The starting design is a 72-residue minibinder that rests its second and third helices, and the loop between them, against a largely helical face of a WYL domain-containing protein from Pseudomonadota. All structures and outcomes here are computed predictions, untested by experiment.

Target sequence: MNYAQEQRLRFIDCMLVYYGRIGRKEVCDFFAVSGPTATRDFRLYSEVAPDNLVMDRASKAWIKSARFKRVYQ

Starting binder: MTHAELLALVKRLKRIARENGGLTRKERRDALKQLNMKERFLKMMEAQGAADDRAALDLFEVYARATEAKIS

The two are predicted to dock like this:
Amino acid sequence: MNYAQEQRLRFIDCMLVYYGRIGRKEVCDFFAVSGPTATRDFRLYSEVAPDNLVMDRASKAWIKSARFKRVYQ
Amino acid sequence: MTHAELLALVKRLKRIARENGGLTRKERRDALKQLNMKERFLKMMEAQGAADDRAALDLFEVYARATEAKIS
Repeated sequence: MNYAQEQRLRFIDCMLVYYGRIGRKEVCDFFAVSGPTATRDFRLYSEVAPDNLVMDRASKAWIKSARFKRVYQ
Repeated sequence: MTHAELLALVKRLKRIARENGGLTRKERRDALKQLNMKERFLKMMEAQGAADDRAALDLFEVYARATEAKIS
């Protein structure tokens, strides 16, 4: 995992802490990366912290799970 | 850099982005979009009593400095 991707995972973690939800748009907007790049970031975050996220199919957003545990301090 | 210092930096950069006649309209719009996102997040951190969250502050400083380099 390179530095830039790690920074994107740190952002996902922070957004879940403070907003309780995050979608691809937020990653794309903050980092100016493509949708597929953001999709890979969420997949990798889910591999690092499989119990942190729940997909809300209606909004296409990831929601902070009841088992959420912050990955990056 | 503290939360107060980073927020002050972001507010200063917003003023630079608005007032620097050397920026194109797109450059100004993009910079203000990024800076408004950061300001909103920093205010949310304070509202939740988390102004000392080092991981969040370190992340946002990196990208605030990146914007500074583009508009200064």

Binder helix 2 runs from target Asp29 and Phe30 to Tyr18 and Tyr19. The loop meets target Tyr18 and Arg70, while helix 3 covers target Gln7, Phe11 and Phe30. Each candidate makes replacements in the parent sequence, the best binder so far.

## Candidate 1

Lys33 to Tyr alters a helix 2 residue salt-bridged to target Asp29. Placed in the parent sequence, it shifts predicted binding unfavorably. Tyrosine hydrogen-bonds to the same aspartate, probably a poor substitute for charge pairing.

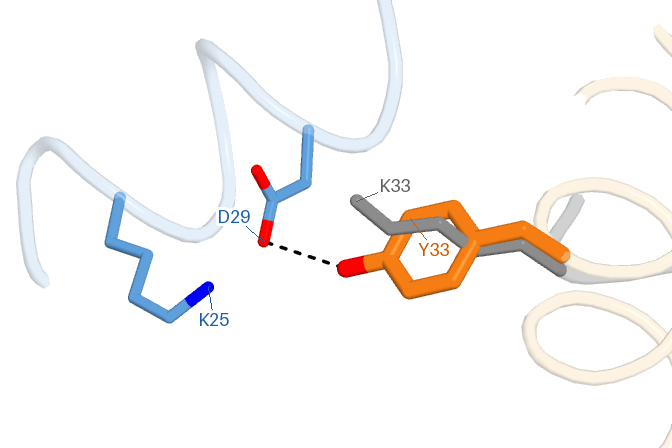
Lys33 to Tyr beside target Lys25 and Asp29, with the old side chain gray, the new orange and target residues blue. The close-ups each come from a single predicted structure, whose polar contacts are dashed; the text counts only contacts that most of the models share.

## Candidate 2

Met37 to Phe, Lys38 to Arg and Phe60 to Trp change neighbors of target Phe30, while Phe41 to Ala removes a ring touching target Cys14, Met15, Tyr18 and Tyr19. Provided these are present, the modelled hold loosens greatly. Phe37 spreads toward target Met15, but Ala41 makes only a backbone hydrogen bond, and helix 3 loses target Gln7. Redistributing so much bulk may unseat the helices.

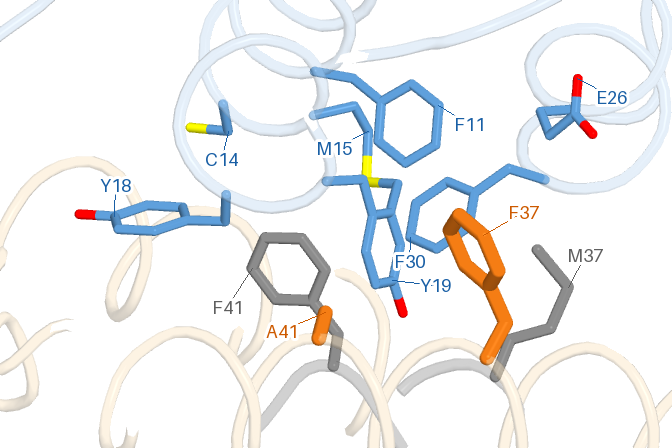
Met37 to Phe and Phe41 to Ala near target Met15, Tyr19 and Phe30.

## Candidate 3

Gln34 to Leu removes a hydrogen bond to the target Asp29 backbone. Alongside it, Ala55 to Arg, Leu59 to Phe and Tyr63 to Ile alter helix 3 where it meets target Gln73, Phe11 and Phe30, respectively. Our model suggests that the set severely hinders recognition. No reliable pose emerges, so contacts cannot identify the cause.

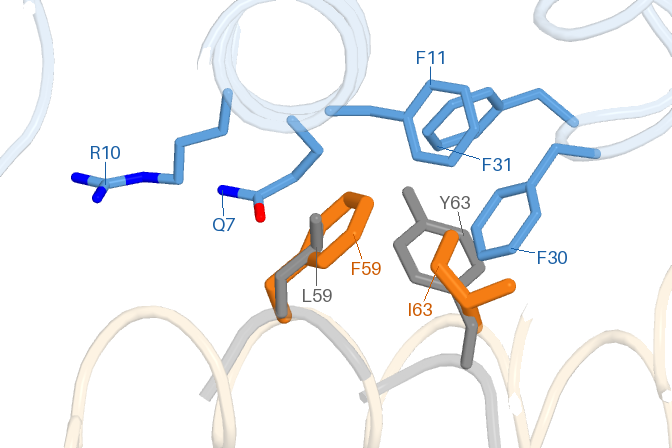
Leu59 to Phe and Tyr63 to Ile near target Gln7, Phe11 and Phe30.

## Candidate 4

Phe41 to Leu shrinks the side chain facing target Cys14, Met15, Tyr18 and Tyr19, and Val62 to Leu changes one grazing target Tyr3 and Gln7. The pair is likely an improvement and is carried forward. Leu41 touches target Met15 and Tyr19, Leu62 stays peripheral, and binder Met37 gains target Phe11. Leucine may let helix 2 settle closer.

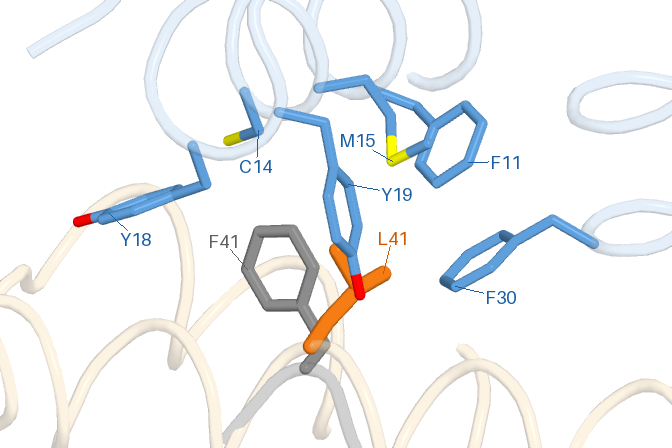
Phe41 to Leu among target Cys14, Met15, Tyr18 and Tyr19.

## Candidate 5

Met37 to Ile, Leu59 to Phe and Tyr63 to His alter residues around target Phe11 and Phe30, while Lys43 to Glu changes one without steady contact. The predicted binding verdict is improved, and all four are kept. Ile37 retains both rings, Phe59 spans them and target Gln7 and Arg10, and His63 hydrogen-bonds to that glutamine. Aromatic packing and the new bond may both contribute.

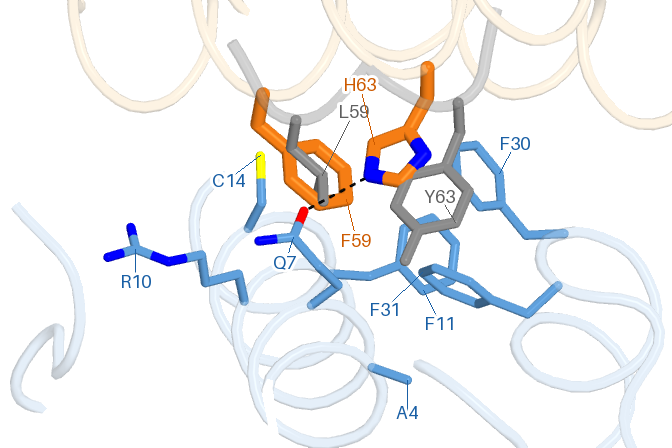
Leu59 to Phe and Tyr63 to His near target Gln7, Arg10, Phe11 and Phe30.

## Candidate 6

Phe60 to Leu trims a helix 3 residue touching target Cys14 and Phe30. On this prediction, it would make binding stronger, and it joins the parent sequence. Leu60 has no steady contact, but binder Leu41 gains target Cys14 and binder Phe59 gains target Phe31. The larger ring may have crowded its neighbors.

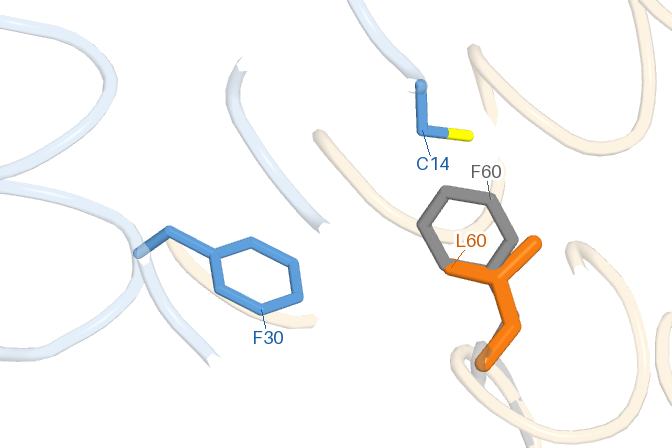
Phe60 to Leu near target Cys14 and Phe30.

## Candidate 7

Met45 to Gly removes a helix 2 contact with target Tyr18, and Asp53 to Glu lengthens the loop residue bonded to target Tyr18 and Arg70. In the parent sequence, they shift predicted binding very unfavorably, leaving no dependable pose. Glycine may weaken the helix, or glutamate may overshoot its partners.

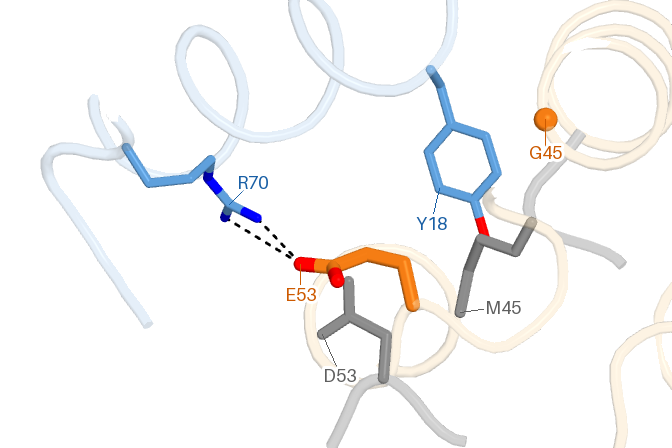
Asp53 to Glu and Met45 to Gly near target Tyr18 and Arg70.

## Candidate 8

Arg40 to Gly changes a helix 2 residue grazing target Tyr19. In the loop, Ala50 to Asn alters a contact with target Tyr18, and Ala51 to Ser a position without steady contact. With all three present, the computed hold loosens sharply. The binder's placement becomes uncertain, so contacts offer no explanation.

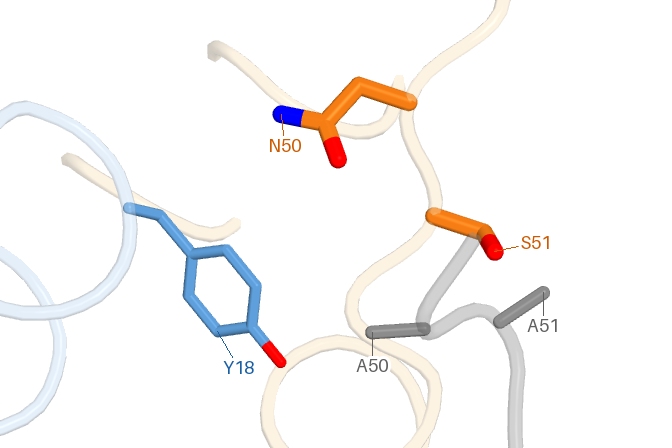
Ala50 to Asn and Ala51 to Ser near target Tyr18, laid onto the parent pose.

## Candidate 9

Met44 to Gln alters a helix 2 residue against target Tyr18 and Tyr19, and Ala50 to Asn a loop residue against the former. Our model suggests that recognition is essentially unaffected, and the parent sequence stands. Both keep their partners, suggesting that this edge accepts polar side chains.

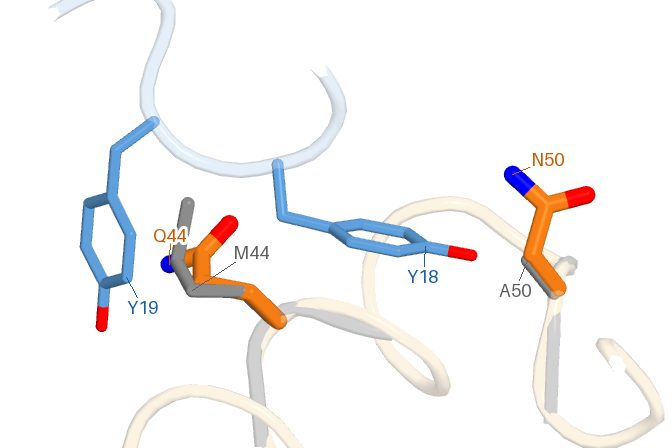
Met44 to Gln and Ala50 to Asn beside target Tyr18 and Tyr19.

## Candidate 10

Arg40 to Tyr and Leu41 to Met alter helix 2 near target Tyr19, Cys14 and Met15. Phe59 to Lys replaces the ring against target Phe11, Phe30 and Phe31, and Leu62 to Lys a peripheral residue. The set is likely a major setback, with no trustworthy pose. Burying lysine among aromatic rings near target Arg10 is one plausible cause.

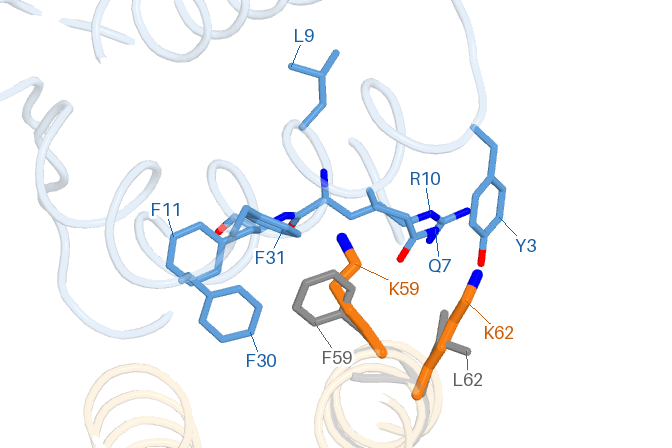
Phe59 to Lys and Leu62 to Lys near target Arg10, Phe11 and Phe30, laid onto the parent pose.

## Candidate 11

Lys38 to Ala shortens a residue touching target Phe30, and comes with Arg40 to Gly near target Tyr19 and Ala50 to Asn against target Tyr18. The computed binding verdict is improved, and all three are retained. Gly40 forms a backbone hydrogen bond to target Tyr19, binder Gln34 bonds to the target Phe30 backbone, and binder Ile37 gains target Met15 and Asp29. Smaller side chains may permit a closer approach. Candidate 8 shares two of these replacements, so either Ser51 harms it or Ala38 is decisive here.

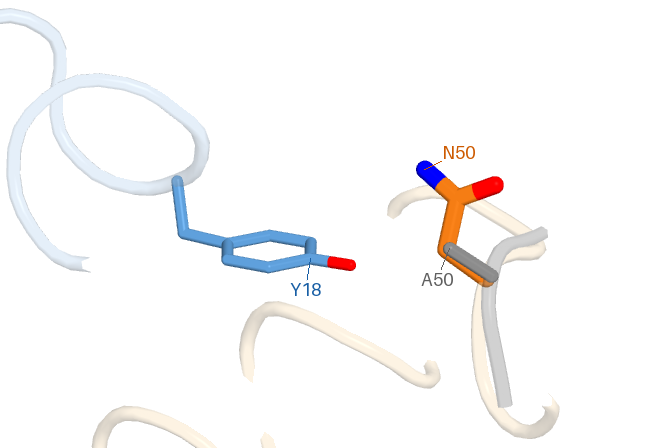
Ala50 to Asn beside target Tyr18.

## Candidate 12

Ile37 to Ala and Leu41 to Phe alter the helix 2 residues flanking target Met15, and Ala56 to Ser a helix 3 residue skimming target Cys14, Tyr18 and Arg70. On this prediction, binding would be weaker. Ala37 keeps only target Phe30, a loss of packing that may outweigh new hydrogen bonds from Ser56 to target Arg70 and from the Phe41 backbone to target Tyr19.

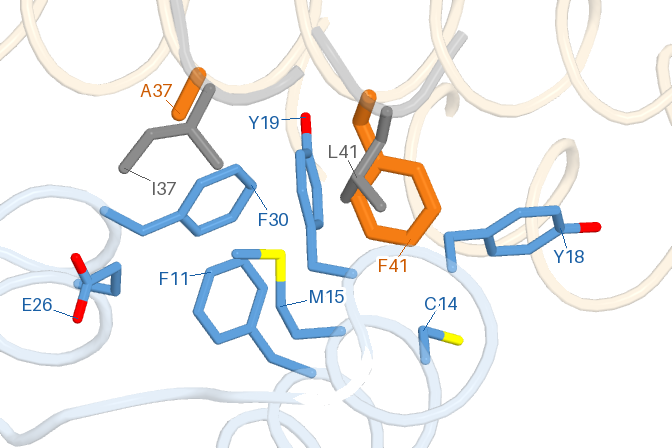
Leu41 to Phe and Ile37 to Ala near target Phe11, Met15, Tyr19 and Phe30.

## Candidate 13

Ala38 to Ile and Leu62 to Asp change marginal contacts, while Met44 to Lys and Asn50 to Asp change neighbors of target Tyr18. Placed in the parent sequence, they leave predicted binding about where it was and are not kept. Lys44 and Asp50 retain their partners, and Ile38 meets target Phe30, perhaps offsetting packing lost elsewhere.

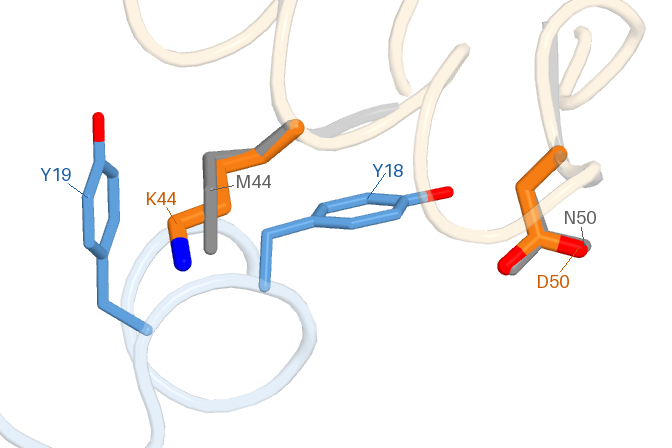
Met44 to Lys and Asn50 to Asp beside target Tyr18 and Tyr19.

## Candidate 14

Lys33 to His, Asn50 to Asp and Ala56 to Val alter residues by target Asp29, Tyr18 and Cys14, respectively. With these present, the modelled grip holds, and the parent sequence stays. His33 loses the salt bridge, for which fuller contact between Val56 and target Cys14 may compensate.

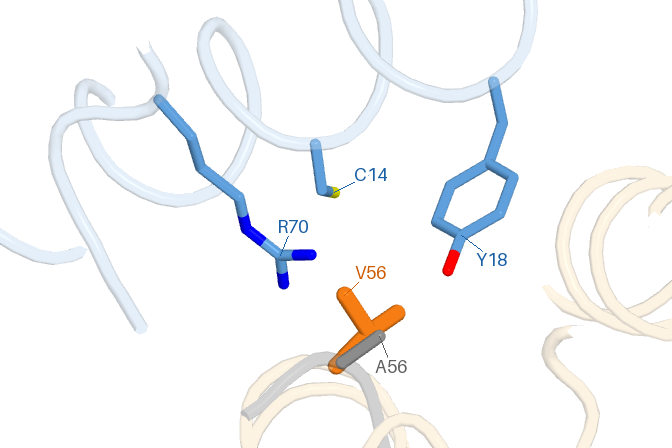
Ala56 to Val near target Cys14, Tyr18 and Arg70.

## Candidate 15

Gly40 to Asn adds a side chain where the binder's backbone bonds to target Tyr19. Our model suggests little effect on recognition, and glycine stays. The bond persists, presumably because it needs no particular side chain.

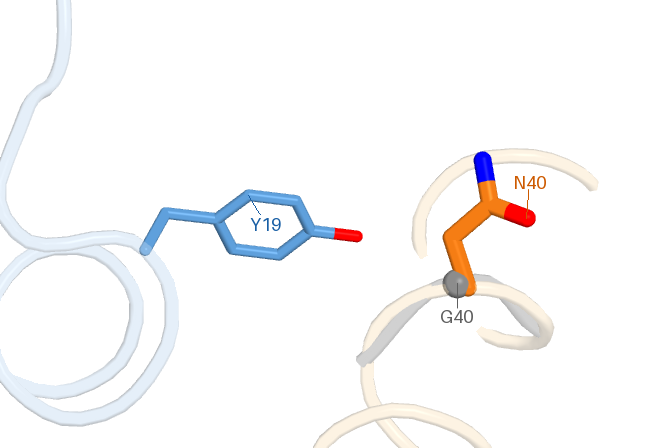
Gly40 to Asn beside target Tyr19.

## Candidate 16

Glu19 to Arg changes a binder helix 1 residue without steady target contact, and Met44 to Gln one against target Tyr18 and Tyr19. The pair is likely a wash and is not adopted. Gln44 touches both tyrosines, again suggesting a tolerant position.

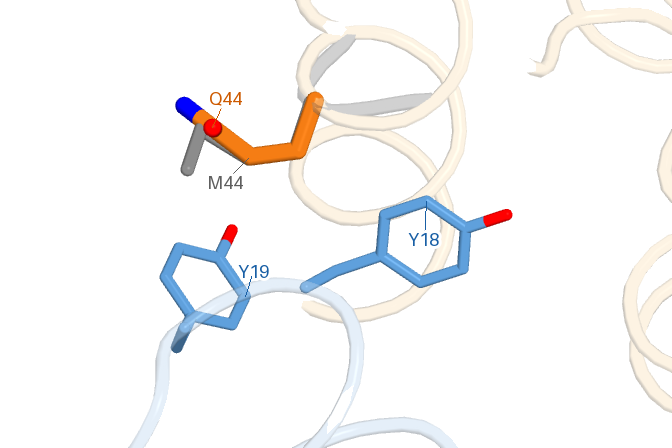
Met44 to Gln beside target Tyr18 and Tyr19.

## Candidate 17

Ala38 to Arg and Ala56 to Val enlarge marginal residues, Leu41 to Val shortens the one against target Cys14 and Met15, and Phe59 to Tyr adds a hydroxyl among the target's phenylalanines. The predicted binding verdict is much worsened, with no credible pose. Valine may underfill position 41, or the hydroxyl may be costly to bury, but neither is tested alone.

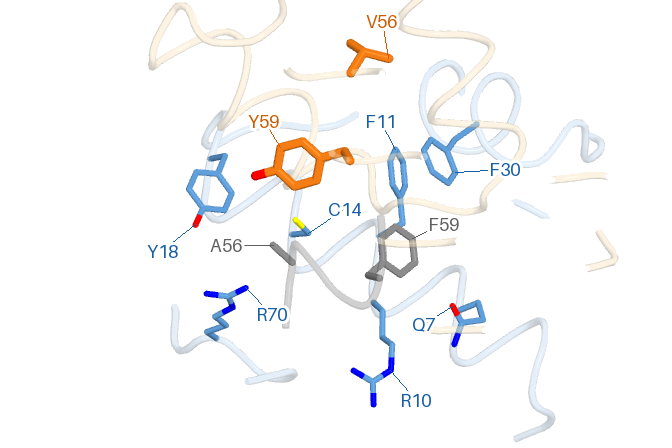
Phe59 to Tyr and Ala56 to Val near target Phe11, Cys14 and Phe30, laid onto the parent pose.

## What the predictions favor

Candidate 11 is the best design overall, predicted to be far better than the start. It inherits the replacements of candidates 4, 5 and 6.

Final binder: MTHAELLALVKRLKRIARENGGLTRKERRDALKQLNIAEGLLEMMEAQGNADDRAALDFLELHARATEAKIS

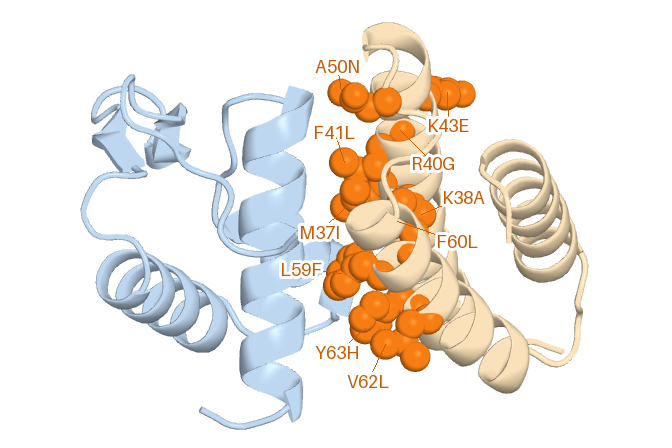
The final complex, with the target pale blue, the binder pale orange and side chains differing from the start as orange spheres.

The predictions favor a fitted hydrophobic center over target Phe11, Cys14, Met15 and Phe30: medium aliphatic side chains at binder Ile37 and Leu41, an aromatic ring at Phe59, and the smaller Leu60 beside it. Polar contacts surround this center. Binder Lys33 pairs with target Asp29, Gln34 with the target backbone, His63 with target Gln7, and Asp53 with target Tyr18 and Arg70. Binder Met45 and Gln48 also enclose that tyrosine.

Binder positions 44 and 50 accept polar or charged residues, and 38 and 40 can be small. The predictions disfavor tyrosine at 33 and, beside Phe59, phenylalanine at 60. Shrinking 37 or 45, going below leucine's size at 41, lengthening 53 or making 59 polar also appears risky, although that evidence comes only from combined replacements.